The starting design was a 63-residue minibinder modelled against catechol 2,3-dioxygenase from Betaproteobacteria. All structures and binding changes described here came from computation, and none was measured.

Target sequence: MAIQGFAHINVSTSDLERSRRFYAEILGLQDGYRPQFGRNGAWMYLGDQPIVHISTSRSPVPPTGKTDAFDHFALWTKDIEHYRNLLKTHGIKFAEFGVPETFQYQLFFKDPDGTEIELIFSGEEALLATQAKDAKMDGSFGRDN

Starting design: SPNLASESGETPAERARRERRVQMLGALVMREGAGKSAEERVAILKRLMKMSDDELARELAAQ

The two are predicted to dock like this:
């Protein structure tokens, strides 16, 4: 198969420093090398992989992060309680869902420009978190990925 | 992809064992916890999580 893997997501922002801080402080990504392009931006790294590219919007209308076709992107993560606390401490609203059939757990929130992000957890912590939710309150499988 | 989440230094074999353990725990809690409250299912799962992989495999095969 010619496709060799996922490379990155590119997000637009009306405020580069605000976006850079969010991806660094909330997702723990690191600013790093970025080739010179026609617009200011940042490449945010997980290890040696620049998995999030941030570009300054050239539009006079600030980005809202929503489209009809693109809903969100997701990152494999661990330590549900750490992220619950981090998001609360930063005043970031988030939603939580269990996925009983796959033994996964999800947190959903938005970056400062409105792009929706899923943190997806697996393993024993995710299984425990999913079982801890009331079946009536969870009512369904997790959000459609 | 799940491989990006392996920045913890986990080998593919270690990941497979961890994933198999989660599948065994999930199957057992679904079987024993059928029709029970969330609180009861959590208690069942916490008990199962104290068992070794070999013990879980034997439990699964016995039921």
């Amino acid at each position: 198969m010619a496709i060799q893997g996922f490379a990155h997501i590119n997000v637009s922002t009306s405020d580069l420093e605000r976006s850079r801080r969010f991806y660094a402080e909330i997702l723990g990504l690191q600013d790093g090398y970025r080739p010179q392009f026609g617009r200011n931006g940042a490449w945010m790294y997980l290890g040696d992989q620049p998995i999030v590219h941030i570009s300054t919007s050239r539009s006079p209308v600030p980005p809202t992060g929503k489209t009809d076709a693109f809903d969100h992107f997701a990152l494999w993560t661990k330590d549900i309680e750490h992220y619950r606390n981090l998001l609360k401490t930063h005043g970031i609203k988030f939603a939580e869902f269990g996925v009983p059939e796959t033994f996964q757990y999800q947190l959903f929130f938005k970056d400062p420009d409105g792009t929706e992000i899923e943190l997806i957890f697996s393993g024993e912590e995710a299984l425990l978190a999913t079982q801890a939710k009331d079946a009536k309150m969870d009512g369904s499988f997790g959000r459609d990925n | 992809s799940p491989n990006l989440a392996s920045e913890s230094g986990e080998t593919p074999a270690e990941r497979a064992r961890r994933e198999r353990r989660v599948q065994m725990l999930g199957a057992l809690v679904m079987r024993e916890g059928a029709g029970k409250s969330a609180e009861e299912r959590v208690a069942i799962l916490k008990r199962l999580m104290k068992m070794s992989d070999d013990e879980l495999a034997r439990e699964l095969a016995a039921q």

The binder's first helix lay across target Phe103, Gly123 and Glu124, with binder Arg21 forming a salt bridge to that glutamate. Its second helix rested on the target helix bearing Leu127, Leu128, Gln131 and Ala132, and its N-terminal loop reached target Trp76. Each design was built from and compared with the reference, meaning the best design so far.

## Design 1: positions 25 and 46

In p.Leu25Tyr + p.Lys46Met, the replaced residues had touched target Glu124 from the first helix and target Leu128 from the second, respectively. The variant gave a large loss of predicted affinity. It could not be placed reliably on the target, and neither substitution could be blamed alone.

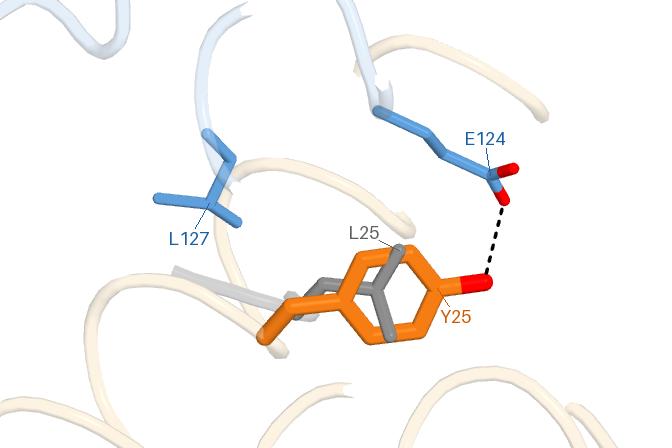
The p.Leu25Tyr site, with the old side chain in gray, the new one in orange, and target Glu124 and Leu127 in blue. Dashes in these pictures mark polar contacts in a single prediction; the description keeps to bonds found in a majority of the models.

## Design 2: positions 2 and 7

The pair p.Pro2Val + p.Glu7Val altered the binder's loop, where Pro2 lay against target Trp76 and Glu7 had no lasting partner. In the modelled complex, the change was roughly affinity-neutral. Neither valine held a contact, suggesting that the proline contributed little in this pose. The reference was kept.

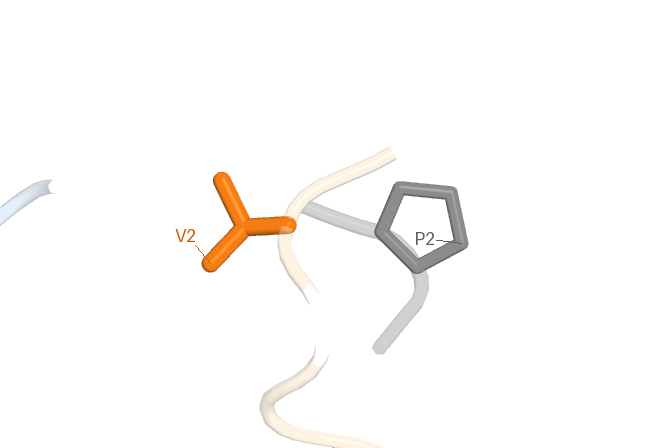
The p.Pro2Val site, with the old binder laid onto the new pose and no target residue near enough to draw.

## Design 3: positions 8 and 21

With p.Ser8Asn + p.Arg21Asn, asparagines replaced an unengaged loop serine and the arginine paired with target Glu124. The predicted consequence was weaker binding. No dependable pose emerged. A short, neutral asparagine cannot form a salt bridge, a plausible cause, although the substitutions were not separated.

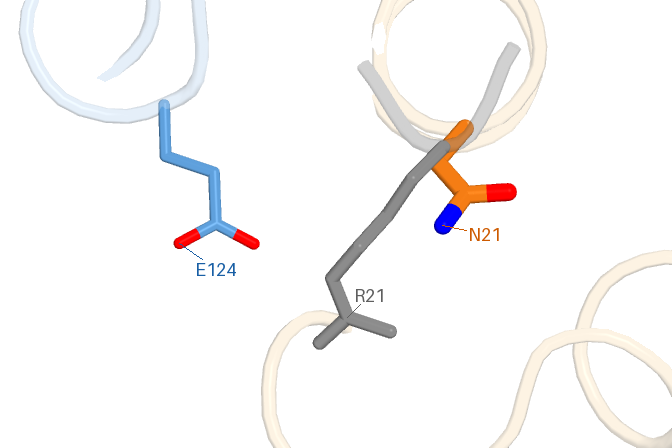
The p.Arg21Asn site beside target Glu124.

## Design 4: position 22

Consider p.Val22Leu, at a first-helix position that touched target Phe103, Gly123 and Glu124. It improved predicted binding and became the reference. Leucine kept those partners and reached target Leu127, probably burying more nonpolar surface. The binder's loop also shifted: Asn3 met target Thr102 and Gln104, Leu4 met target Ser122, and Pro2 loosened from target Trp76.

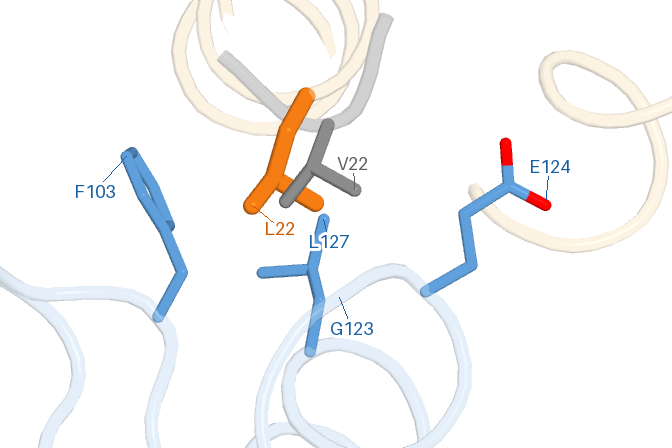
The p.Val22Leu site among target Phe103, Gly123, Glu124 and Leu127.

## Design 5: position 45

The substitution p.Leu45Trp replaced a second-helix leucine seated against target Leu127, Leu128 and Gln131. The prediction flagged a large possible affinity loss. No reliable binding arrangement was found, perhaps because the broad indole ring could not fit against the target helix.

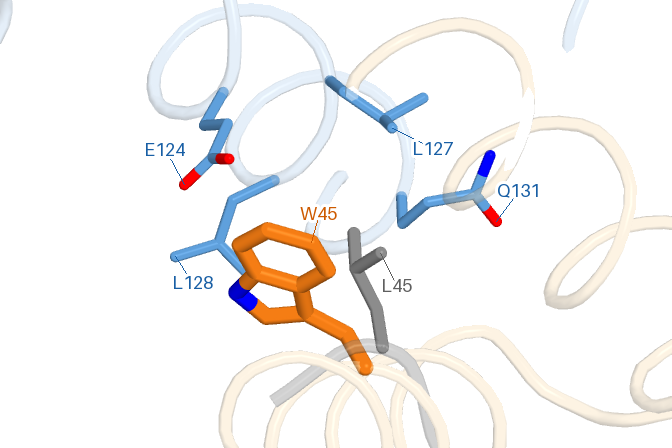
The p.Leu45Trp variant laid onto the earlier pose, with target Glu124, Leu127, Leu128 and Gln131.

## Design 6: position 2

In p.Pro2Arg, the outgoing proline had only grazed target Trp76 and Gln104. The variant gave about the same predicted affinity and was not adopted. Arginine grazed the same residues, so its charge apparently found no useful partner.

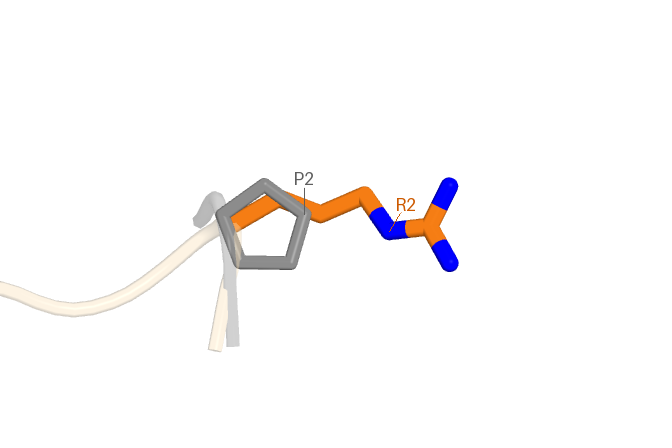
The p.Pro2Arg site, with no target residue close enough to draw.

## Design 7: position 6

The substitution p.Ser6Pro changed a loop serine that had no persistent target contact. In the modelled complex it was affinity-enhancing, and it joined p.Val22Leu in the reference. The proline settled against target Trp76, while binder Val42 gained contact with target Leu128. Proline rings pack well on aromatic faces and restrict backbone motion, and either effect may have helped.

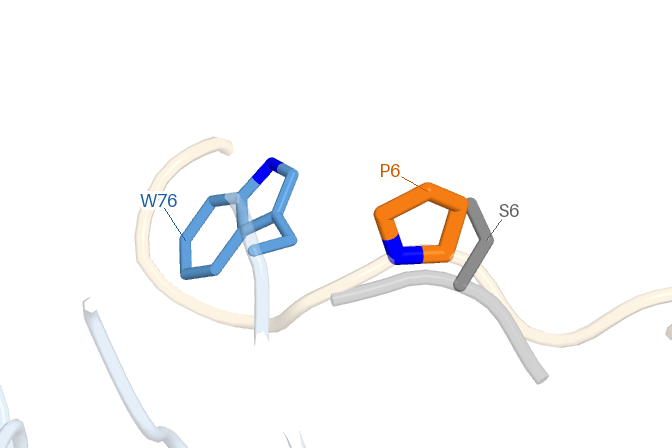
The p.Ser6Pro site beside target Trp76.

## Design 8: positions 5 and 46

Before p.Ala5Leu + p.Lys46Ile, binder Ala5 touched target Trp76 and made a backbone hydrogen bond to target Ser122, while binder Lys46 leaned on target Leu128. Predicted binding held about level, and the reference stood.

The new leucine added target Lys78, and the binder's N-terminus gained contacts. However, the isoleucine scarcely reached target Leu128, and binder Leu22 lost target Leu127. Gains and losses may have cancelled.

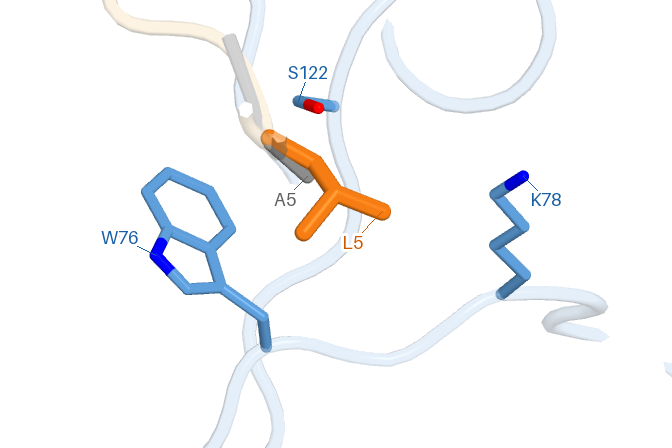
The p.Ala5Leu site with target Trp76, Lys78 and Ser122.

## Design 9: positions 4 and 41

Consider p.Leu4Ser + p.Arg41Asn, replacing a loop leucine that lay on target Ser122 and a second-helix arginine hydrogen-bonded to the side chain and backbone of target Gln131. It greatly worsened predicted binding. Both shorter residues made only glancing contact, and binder Pro6 and Leu22 lost packing too. The loop and the helix may each have lost an anchor.

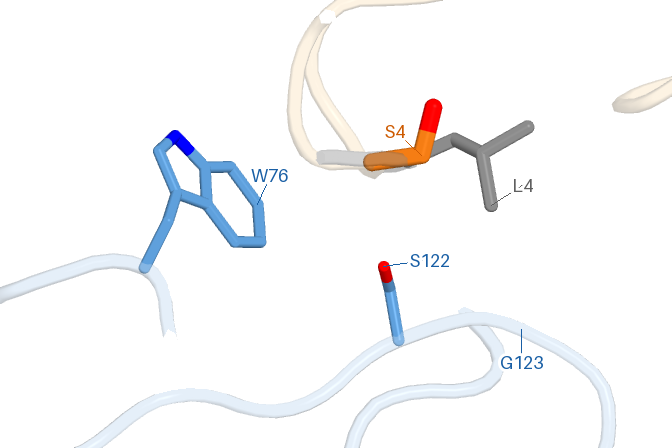
The p.Leu4Ser site with target Trp76, Ser122 and Gly123.

## Design 10: positions 22 and 49

The pair p.Leu22Trp + p.Met49Leu replaced the leucine contacting target Phe103, Gly123, Glu124 and Leu127, and a second-helix methionine that brushed target Glu124. The prediction pointed to a large affinity loss. Tryptophan traded target Glu124 for Ser122, while binder Leu49 packed against that glutamate. The contacts did not explain so large a drop, though crowding by the ring was possible.

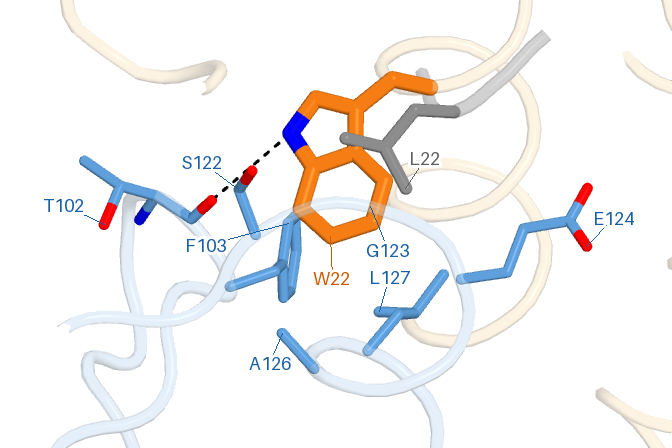
The p.Leu22Trp site with target residues including Phe103, Ser122, Gly123, Glu124 and Leu127.

## Design 11: position 5

In p.Ala5Thr, the old alanine had rested on target Trp76, with a backbone hydrogen bond to target Ser122. The variant lost predicted affinity. Threonine added contact with target Lys78 and a further hydrogen bond to target Ser122, but binder Leu4 and Leu22 lost packing. Branching close to the backbone may have disturbed the fit by more than the new bond repaid.

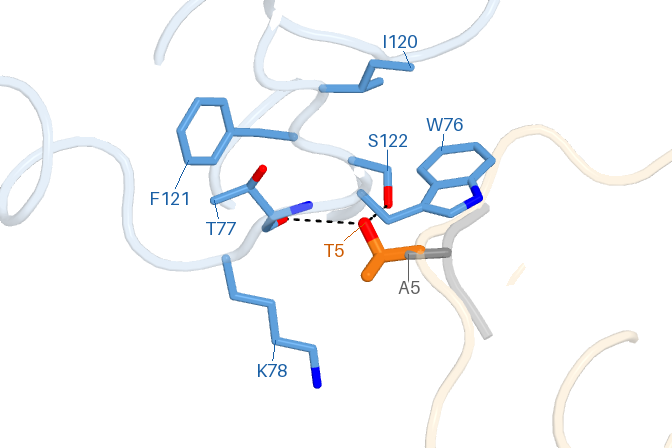
The p.Ala5Thr site with target residues including Trp76, Lys78 and Ser122.

## Design 12: position 41

The substitution p.Arg41Ile removed the arginine hydrogen-bonded to target Gln131. In the modelled complex, it was affinity-reducing. Isoleucine hardly reached the glutamine, and other contacts lapsed, including binder Glu7's salt bridge to target Lys78. The position seemed to need arginine's length and hydrogen-bond donors.

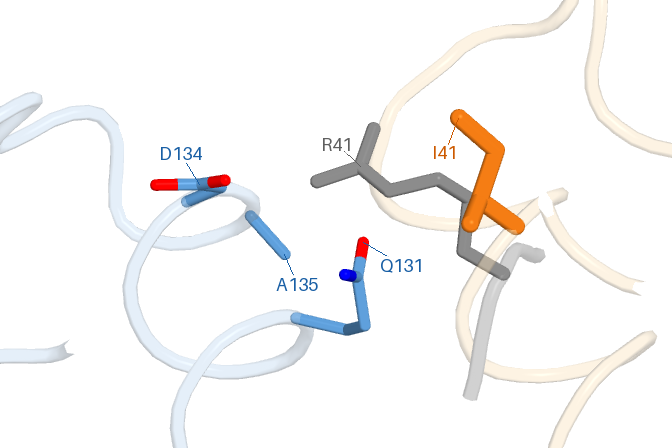
The p.Arg41Ile site with target Gln131, Asp134 and Ala135.

## Design 13: position 25

With p.Leu25Phe, an aromatic ring replaced the leucine lying against target Glu124. The predicted consequence was much weaker binding. Phenylalanine kept that contact, but binder Leu22 lost target Leu127 and binder Val29 lost target Gln131. The ring may have displaced the first helix, which would also fit the tyrosine in design 1.

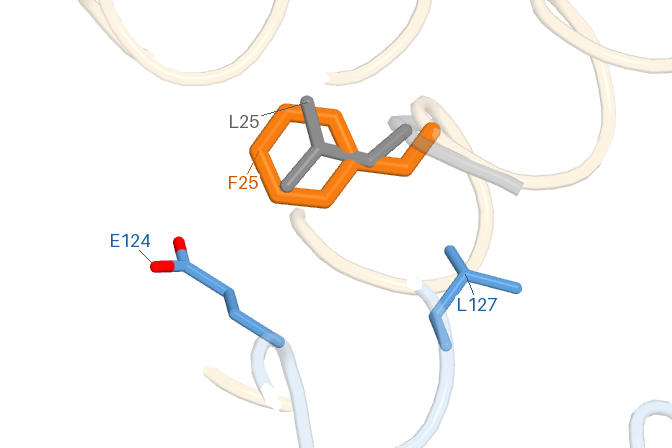
The p.Leu25Phe site with target Glu124 and Leu127.

## Design 14: positions 45 and 46

Consider p.Leu45Pro + p.Lys46Arg, where the leucine had touched target Leu127 and Leu128, and the lysine target Leu128. It sharply worsened predicted binding. Proline contacted target Leu128 and Gln131, the new arginine only skimmed target Leu128, and binder Arg41 lost a hydrogen bond to target Gln131. Proline lacks the backbone NH a helix relies on, making distortion likely, though it was not tested alone.

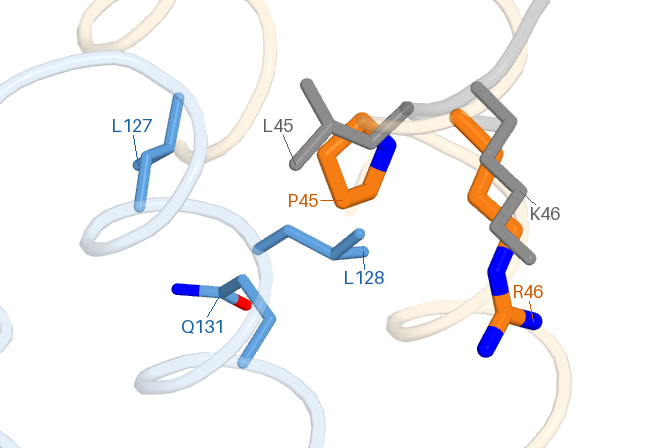
The p.Leu45Pro + p.Lys46Arg sites with target Leu127, Leu128 and Gln131.

## Design 15: position 4

Here p.Leu4Ser alone replaced the leucine resting on target Ser122. The prediction flagged a large possible affinity loss. Serine made only faint contact, binder Ala5 lost its hydrogen bond to target Ser122, and binder Pro6 and Leu22 left target Trp76 and Phe103, respectively. The leucine appeared to hold the loop in place, and its removal could have sufficed to explain design 9.

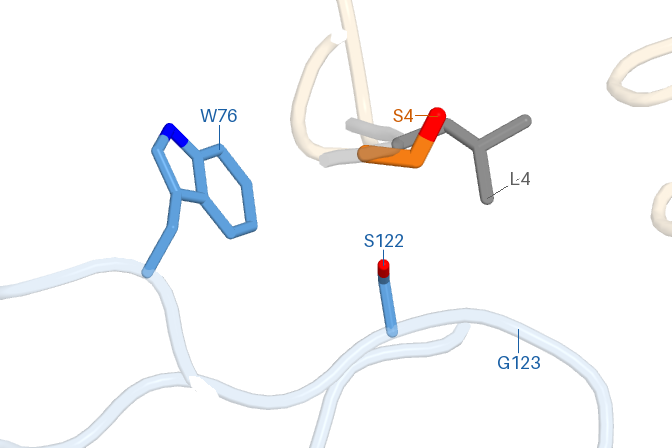
The p.Leu4Ser site near target Trp76, Ser122 and Gly123.

## Design 16: positions 22 and 23

The pair p.Leu22Val + p.Gln23Met restored valine where leucine had touched target Phe103, Gly123, Glu124 and Leu127, and replaced a glutamine that only brushed target Phe103. The variant gained predicted affinity and became the reference.

Valine retained target Phe103 and Gly123, and methionine packed against target Phe103. Binder Pro2 joined them on that ring, while binder Ser1 and Asn3 formed backbone-to-backbone hydrogen bonds with target Glu101 and Thr102. Flexible, nonpolar methionine suits an aromatic surface, but neither substitution was isolated in this background, so the credit belonged to the pair.

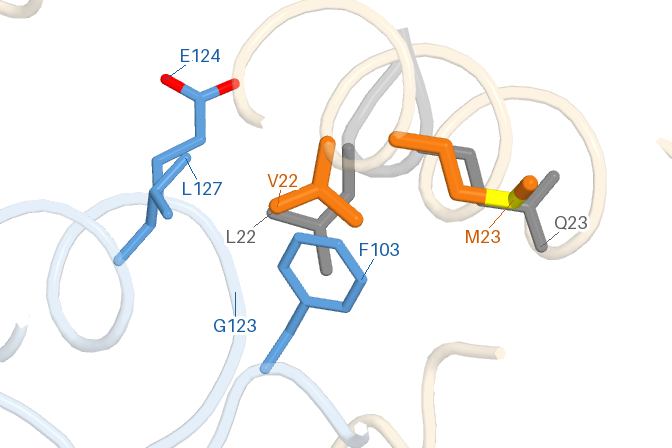
The p.Leu22Val + p.Gln23Met sites with target Phe103, Gly123, Glu124 and Leu127.

## Design 17: position 5

The substitution p.Ala5Met lengthened the loop residue contacting target Trp76 and Ser122. In the modelled complex it was about affinity-neutral, and it was not carried forward. Methionine kept those contacts and added target Lys78, while binder Arg41 lost its bond to the backbone of target Gln131. As with leucine and threonine, reaching the lysine brought no evident net benefit.

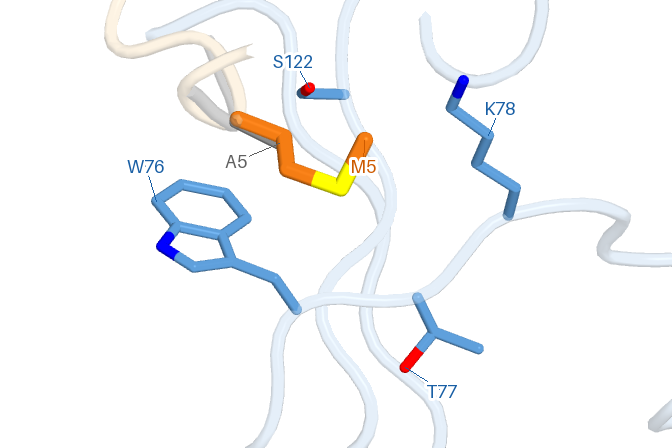
The p.Ala5Met site with target Trp76, Thr77, Lys78 and Ser122.

## Design 18: position 2

With p.Pro2Ser, serine replaced the proline that now lay on target Phe103. The predicted consequence was weaker binding. Serine merely grazed target Trp76 and Gln104, the backbone bonds to target Glu101 and Thr102 disappeared, and binder Met23 left target Phe103. Replaceable in designs 2 and 6, the proline seemed to matter once the N-terminus had docked.

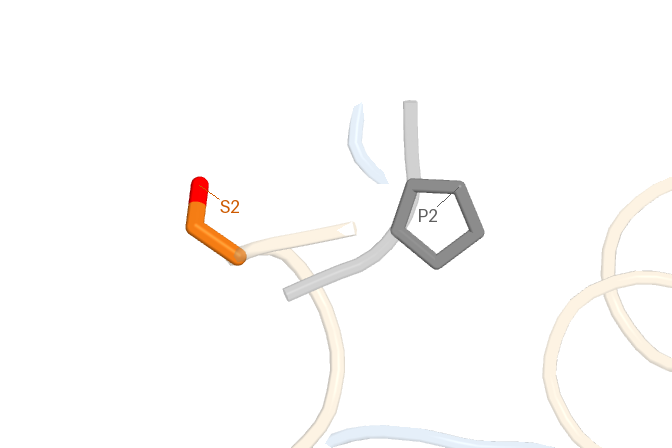
The p.Pro2Ser site, with the old binder laid onto the new pose and no target residue near enough to draw.

## Design 19: position 22

Consider p.Val22Tyr, replacing the valine set against target Phe103 and Gly123. It greatly worsened predicted binding. Tyrosine kept those partners, packed against target Glu124 and hydrogen-bonded to its backbone. However, binder Arg21 and Glu7 lost their salt bridges, and binder Leu25 shifted from target Glu124 to Leu127. As suspected for tryptophan, the ring was probably too bulky.

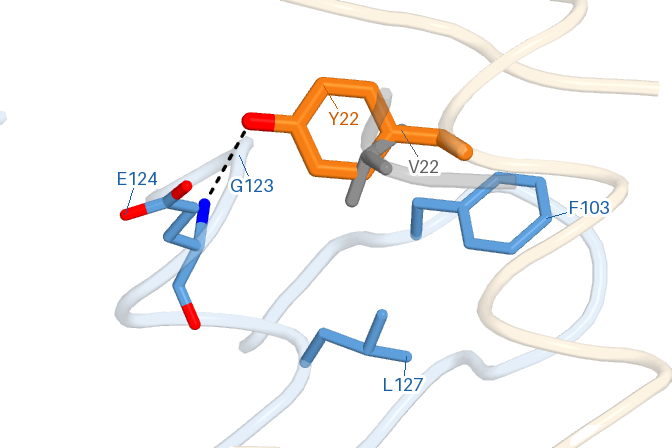
The p.Val22Tyr site with target Phe103, Gly123, Glu124 and Leu127.

## What the predictions favored

Design 16 was the best overall, with far better predicted binding than the start. It carried p.Ser6Pro + p.Gln23Met, position 22 having returned to valine.

Final design: SPNLAPESGETPAERARRERRVMMLGALVMREGAGKSAEERVAILKRLMKMSDDELARELAAQ

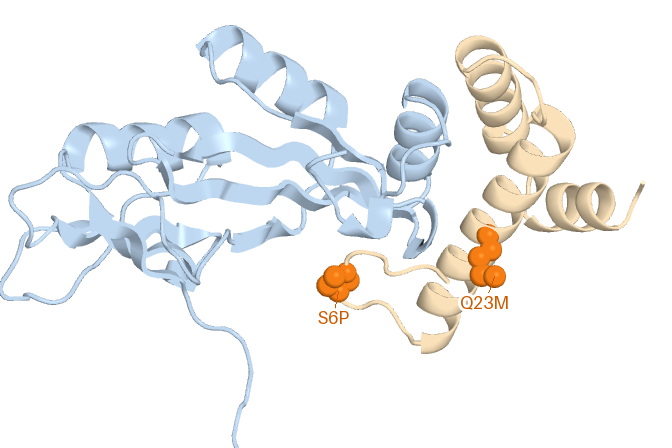
The final complex, with the target in pale blue, the binder in pale orange and side chains that differ from the start as orange spheres.

In the binder's loop, the predictions favored nonpolar packing alongside backbone hydrogen bonds: Pro2 on target Phe103, Leu4 on target Ser122 and Pro6 on target Trp76. Alanine sufficed at position 5.

In the first helix, they favored valine or leucine at 22, with valine and Met23 together covering target Phe103, and Leu25 and a positively charged Arg21 against target Glu124. In the second, they favored Arg41 donating hydrogen bonds to target Gln131, and Leu45 against target Leu127 and Leu128.

They disfavored designs with aromatic rings at binder positions 22, 25 or 45, proline at 45, threonine at 5, serine at 4 or at a docked position 2, or shorter neutral residues at 21 or 41. An added contact was no guarantee of better predicted binding, especially when neighboring residues lost theirs.